Q: A cysteine at the head of a glycine-rich loop marks this site on a YncE family protein from a Gemmatimonadales bacterium.

The target is: MTSFRPSAAILFCASFLAACADTNAPLPDPVEVLLVVNTRGNSLSIVPVDAPETAVEVPLGGDGSEPVSLAAHGAVAIVPLGPGDAAAVVDLRSGQVMRLIPLPGSGATGAAMVDDSIAYVANPNRNTVSRINYLTGETADVSVGPHPQGVVFTRGRVFVLNGNLDVARQPQGESWLTVIDPAINALAEGIDSIALSGPGNASSAAVGGDGSLYIVLAGGTLEEQGRLSIVDPVERIELASFTGLGREAGQVATDGEVRVFVSSIAEGLLAFDTDSNRVVRGAGEGVPVPNNTGVAVDSRRLVYAIEGGGCGGAGRGFAHVLTGDLEEELGRLPLGRCPAAALTVRIPPEELRIGPLR

The starting minibinder is: MYYGFSLVEYILLQDKELKKLTDELDEKHESMTPEEKEKLLKKIEKQYEKILEENKDLPVYEELKKRIEKNMEDMRNL

In silico complex, binder last:
Amino acid sequence: MTSFRPSAAILFCASFLAACADTNAPLPDPVEVLLVVNTRGNSLSIVPVDAPETAVEVPLGGDGSEPVSLAAHGAVAIVPLGPGDAAAVVDLRSGQVMRLIPLPGSGATGAAMVDDSIAYVANPNRNTVSRINYLTGETADVSVGPHPQGVVFTRGRVFVLNGNLDVARQPQGESWLTVIDPAINALAEGIDSIALSGPGNASSAAVGGDGSLYIVLAGGTLEEQGRLSIVDPVERIELASFTGLGREAGQVATDGEVRVFVSSIAEGLLAFDTDSNRVVRGAGEGVPVPNNTGVAVDSRRLVYAIEGGGCGGAGRGFAHVLTGDLEEELGRLPLGRCPAAALTVRIPPEELRIGPLR
Amino acid sequence: MYYGFSLVEYILLQDKELKKLTDELDEKHESMTPEEKEKLLKKIEKQYEKILEENKDLPVYEELKKRIEKNMEDMRNL
């Protein structure tokens, strides 16, 4: 029934053969969008990658909200609201907030989607993660390490990035991952803690095409301590750690093949190659994206490098659209005020069932 | 900066008076006369000076100053 609009066909006369299509008509293709949180605007930009002029900016609500990250699955995004102490649930088709889920005292920051109803949100001010049913608004916490700020889901487990930051947001030691079994909302059986090399401040992770976790650790604010850690999520161990990401490394994204991209406010857009296992654009060699706060990659392997604008001031940022080899800038897309983390998602046609994330 | 703003950015983002002033500029800049805009920019500049004085002893002071200078340049070009 999903492809039928009989009243619409009736209203426009019988000459609309496609509008009266039978129930065997193929579903339309998924719509791929770039999603970007605008921290100071307190909004979500939804930018169709094939029709960016149709982009919308969705206000997120909540007093004092300053979102910096998001997760998405199917037609839903979860946006933790930072000092707004909540998570927004956004319907990506309508561009509307379906609900705000309170997370008192949380400073809610990172998120990962588990399935069609469950997400996890990191609460740095409570040293917990919340399992959230984003369809009902129910929440339940699990204790983790100090200052959890990132979350990723893969291989049926939730991995929490403990930044291990002090009150001045500087590392007080090494970071580690806490491993959670979402089926029971508790620490996973077996190895539930994965040590990471380096001085801490683990902030962002992506699942690479090889199934490994690629984790950015920024270290201290003024320190050239940026590094990329590679973790085997099955064996739950750190496989390797690569230095050379300079200062203020931020978000990591993958093209699903051999390239891993890392945003850096100080260094521009950085890159790692998984075939050669080396940083191929390190500190001093980044694509010169000013105030590069985020990065995303679409299904065509175009790279969206986010230029933050208006973060401590006014004005808008935008996305630099780059070829996957980073050799050419194809254009720029307007965003909101102080754009930060980004991702791409394919929004399925209505009534398409969405399975668990992998 | 998955959580991810540096200490410099957090210092600026947490200042309530700066937020109020820069929110006003963001909302109204397209409808302002140049004189109205310059008056608001002077208020913003004074608030940045206050933030710099409050943080003069931090190791990040010079980076904070550079970011403020860039922000002022960008806002003048709105």

How are swaps in the binder judged?

A: Each design is compared with the current lead, the best so far, and its swaps carry forward only if it does better. All structures and outcomes here are computed, not measured.

Q: What happens with Y2→F, D26→Y and M75→F?

A: Y2 grazes target V68, D26 bonds to target G315 and R316, and M75 rests on target G313 and A314. Predicted affinity is far lower. The binder shifts, F2 meets target R169, and Y26 trades the R316 salt bridge for a hydrogen bond. Lost charge or added bulk could be responsible.

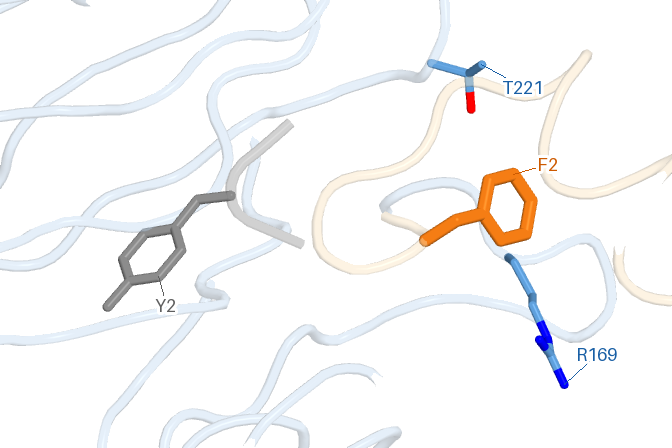
Y2→F near target R169 and T221, with the old binder overlaid on the new pose, the old side chain gray, the new orange and target residues blue. Throughout, dashed lines are the polar contacts of just the one model drawn; the text counts only contacts that most of the models share.

Q: And Y2→I alone?

A: Y2 has only that light touch on target V68, and the prediction is about level. I2 finds no steady partner, suggesting the ring contributes little.

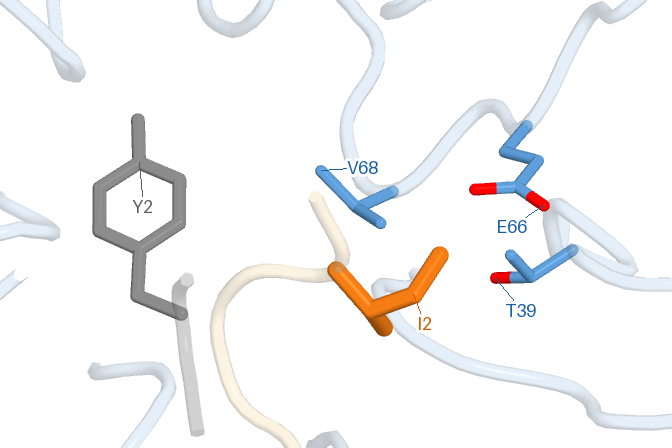
Y2→I overlaid near target T39, E66 and V68.

Q: What about L7→E?

A: L7, in the first helix, lies against target T221. This design comes out ahead in the prediction and becomes the current lead. E7 keeps that contact and adds a salt bridge to target R169, so a polar residue seems to suit these polar surroundings.

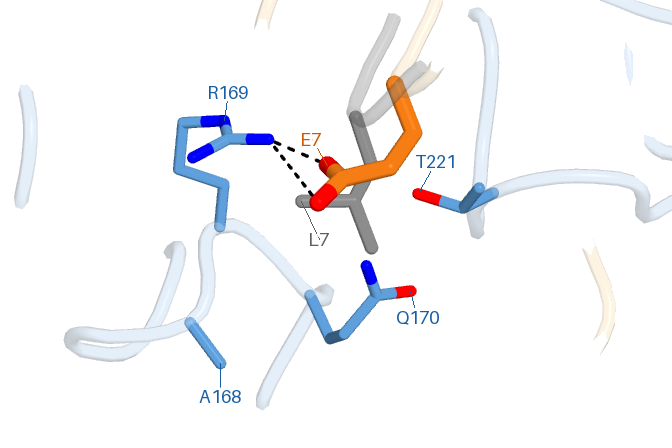
L7→E with target R169, Q170 and T221.

Q: How does Y48→F fare?

A: Y48 hydrogen-bonds to the backbone of target G312. Predicted affinity hardly moves, so tyrosine stays. F48 only brushes that glycine, but binder N71 gains a backbone bond to target G313, which may compensate.

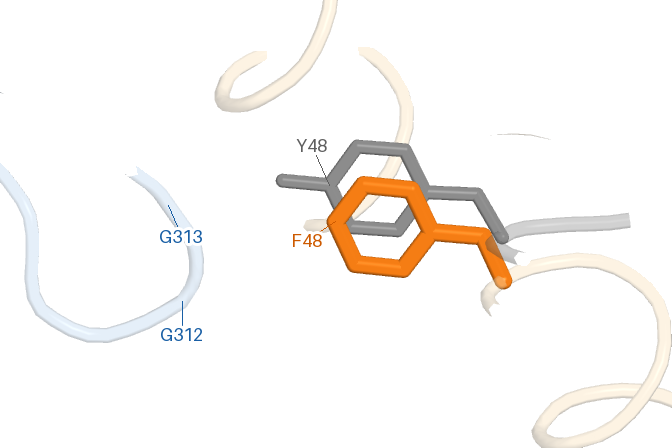
Y48→F with target G312 and G313.

Q: What of Y3→F, D23→W and L25→N?

A: Y3 sits against target residues including V68 and Q149, D23 pairs with target R337, and L25 touches target A314. Together the swaps are predicted to impair binding. F3 keeps most contacts, W23 meets R337 without a salt bridge, and N25 scarcely reaches A314. Losing the charge pair may matter, though no swap is isolated.

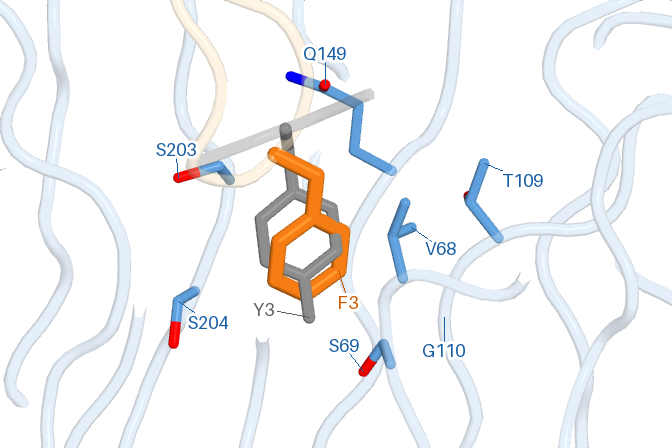
Y3→F with target V68, S69, Q149 and S203.

Q: And Y10→E, K19→N and L25→N?

A: Y10 leans on target R169, K19 lies near the like-charged target R40, and L25 meets target A314. The design falls far behind in the prediction. E10 gains a salt bridge to R169 and N19 hydrogen-bonds to R40, while N25 loses contact. Lost hydrophobic packing, or asparagine's poor fit in helices, may outweigh the new bonds.

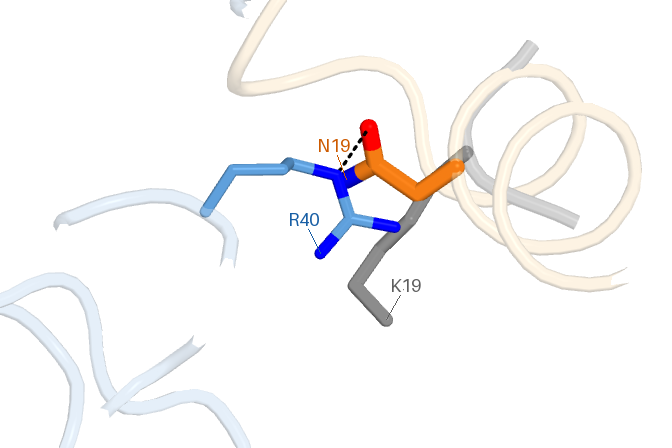
K19→N with target R40.

Q: What does E7→Q do?

A: E7 pairs with target R169 and touches target T221. Predicted binding is much the same, and E7 stays. Q7 makes only glancing contacts, so the earlier gain may owe more to replacing leucine with something polar than to the salt bridge.

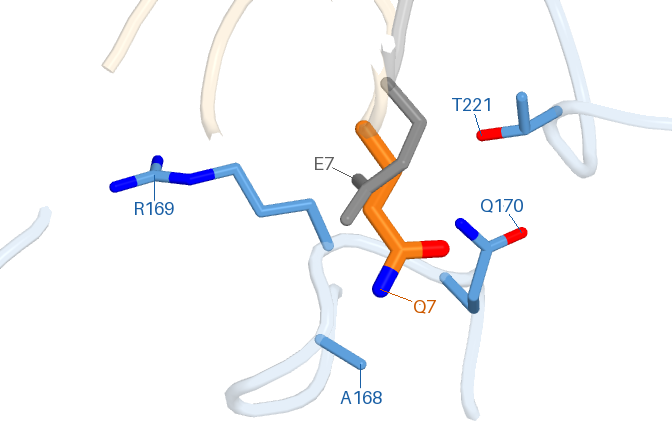
E7→Q with target A168, R169, Q170 and T221.

Q: How about Y2→S?

A: In the current lead, Y2 hydrogen-bonds to target E66 and rests on target V68. The prediction is roughly a tie. S2 merely skims target T109 and Q149, so tyrosine's contacts look dispensable in this pose.

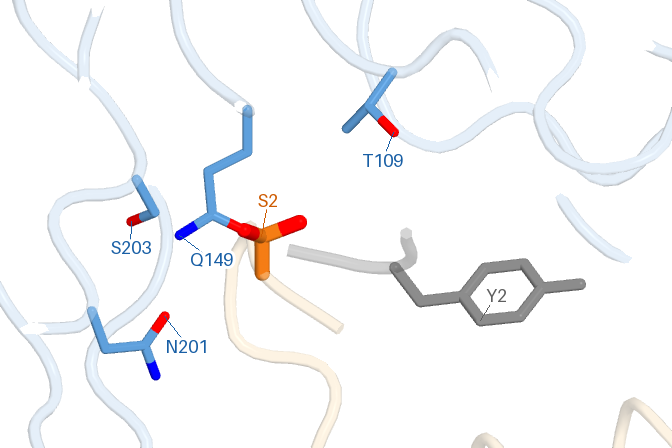
Y2→S overlaid near target T109 and Q149.

Q: And L13→Y?

A: L13 lies against target R40, with a backbone hydrogen bond. Predicted affinity is lower. Y13 reaches target T39 and bonds to target E66, but the backbone bond goes, and binder F5 leaves target T293 and A340. The larger ring may unsettle the nearby fit.

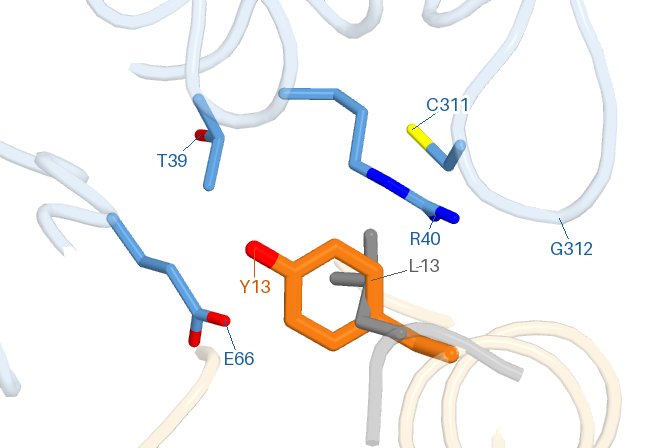
L13→Y with target T39, R40 and E66.

Q: What comes of M1→R, L12→K and L18→A?

A: M1 makes a backbone bond with target H147, and both leucines touch target G312. Nothing much changes in predicted affinity. R1 keeps its bond and reaches target L165 and R169, while K12 and A18 largely let go. Gains and losses may cancel.

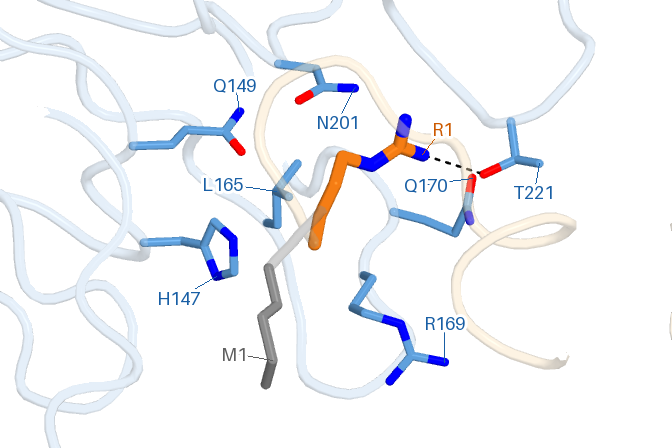
M1→R with target H147, L165 and R169.

Q: What about Y2→A, E7→D and V60→N?

A: Y2 contacts target E66 and V68, E7 target R169 and T221, and V60 target L222. This design draws about level in the prediction, so the current lead stands. A2 meets R169, D7 keeps the salt bridge and bonds to T221, and N60 loosens from L222. A shorter acid appears tolerable at position 7.

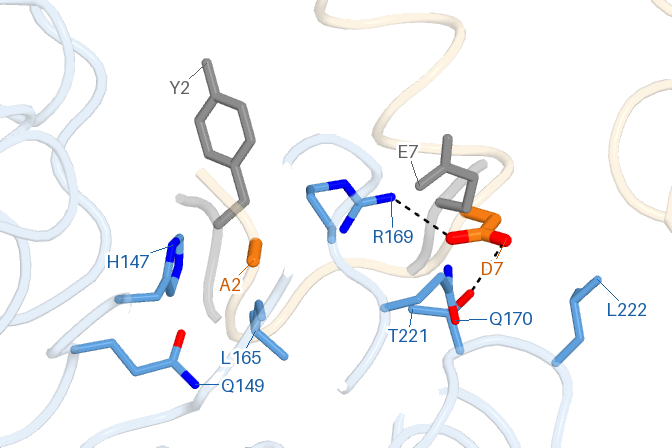
Y2→A and E7→D with target R169, T221 and L222.

Q: How does M75→R do?

A: M75, in the fourth helix, covers target G313 and A314. The swap is predicted to impair binding severely. R75 bonds to the backbone of target G312 and G313 but sits near target R40, which loses its backbone bond with binder L13. Charge repulsion and lost nonpolar contact are plausible causes.

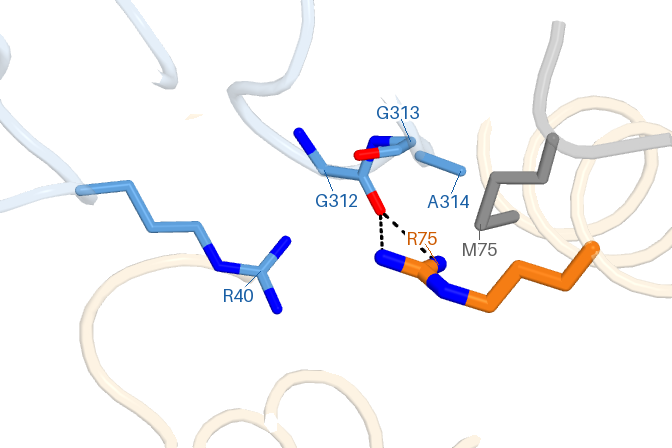
M75→R with target R40, G312, G313 and A314.

Q: And D23→Y, V60→M and R67→W?

A: D23 forms the salt bridge with target R337, V60 touches target L222, and R67 grazes target I265 and N291. Predicted affinity is much lower. Y23 lies against target R40 and R337, M60 keeps L222, and W67 rests on N291. The missing acid is again a suspect, though the other swaps may contribute.

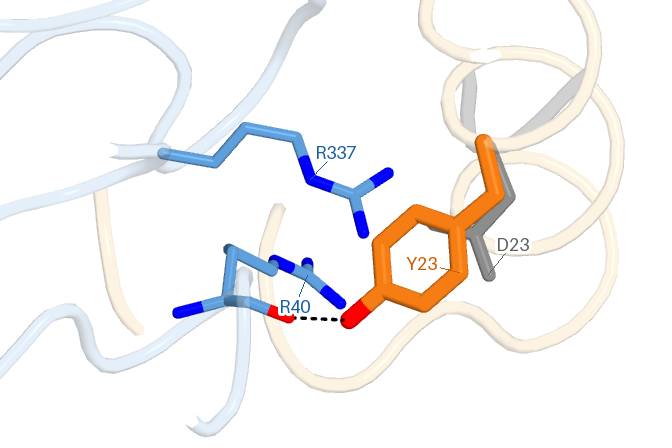
D23→Y with target R40 and R337.

Q: What does R67→F do alone?

A: R67 only just reaches target I265 and N291. The prediction shows no real change, and arginine stays. F67 settles on target C311 while binder S6 loses target E248, possibly an even trade.

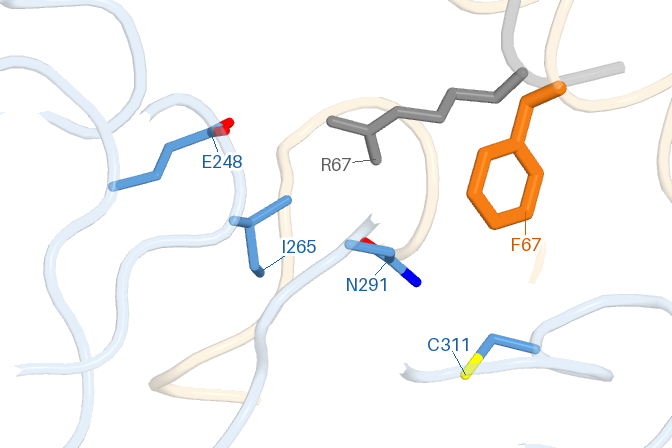
R67→F with target E248, I265, N291 and C311.

Q: What about L25→F?

A: L25, in the second helix, rests on target A314. Predicted affinity is higher, and F25 joins E7 in the current lead. The ring hardly touches A314, so its own contacts don't explain the gain. Binder E9 and N71 now meet target C311 and G313 respectively, hinting at an indirect effect.

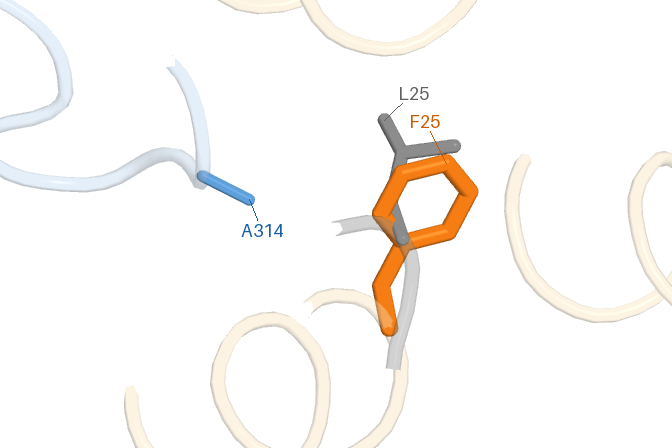
L25→F with target A314.

Q: And G4→N, F5→L and E9→F?

A: G4 skims target G250, I265 and T293, F5 nestles among target T39, V68, T293, C338 and A340, and E9 touches target C311. The combination is predicted to improve binding and is kept. The pose shifts: N4 hydrogen-bonds to target H147, Q149 and N201, L5 lies along target E248 to G250 and I265, and F9 covers target I265, N291 and C311. Binder M1 and Y2 take over F5's former patch. This rearrangement probably helps, but no single swap can be credited.

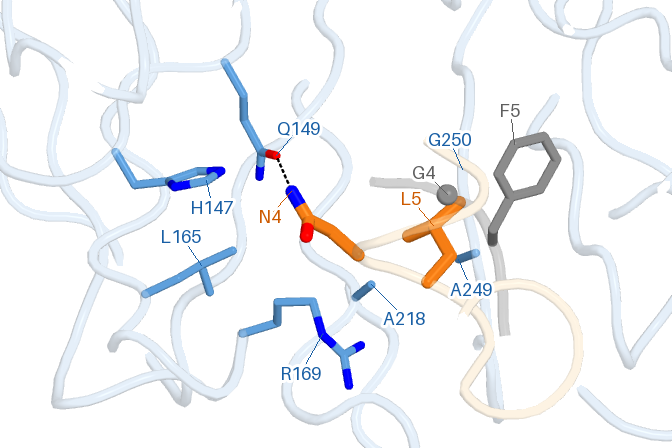
F5→L and G4→N overlaid near target H147, Q149, A249 and G250.

Q: Which design is best overall?

A: The one carrying G4→N, F5→L, L7→E, E9→F and L25→F. It comes out far ahead of the start in the prediction, with a confidently modelled interface.

Its sequence is: MYYNLSEVFYILLQDKELKKLTDEFDEKHESMTPEEKEKLLKKIEKQYEKILEENKDLPVYEELKKRIEKNMEDMRNL

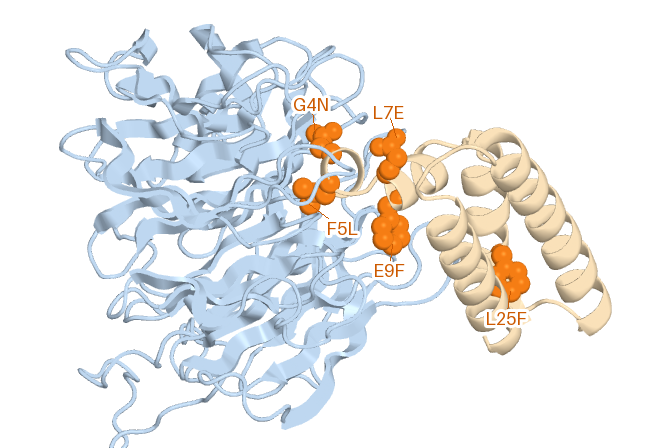
The final complex, with the target pale blue, the binder pale orange and side chains that differ from the start as orange spheres.

Q: So what does this target want from a binder?

A: The predictions favor a polar residue at binder position 7, near target R169 and T221, and phenylalanine at 25. As a group, they favor a hydrogen-bonding asparagine at 4 with hydrophobic side chains at 5 and 9 around target I265. Position 2 tolerates variety in the earlier pose, but may be less forgiving once it fills the patch by target C338.

Around the target's glycine-rich loop, the favored designs keep acids at binder 23 and 26, facing target R337 and R316, and methionine at 75 over target G313 and A314. Leucine stays at 13, beside target R40. The predictions argue against tyrosine at 13 and arginine at 75. They also caution against aromatics in place of those acids and asparagine at 25, though that evidence comes only from combined swaps.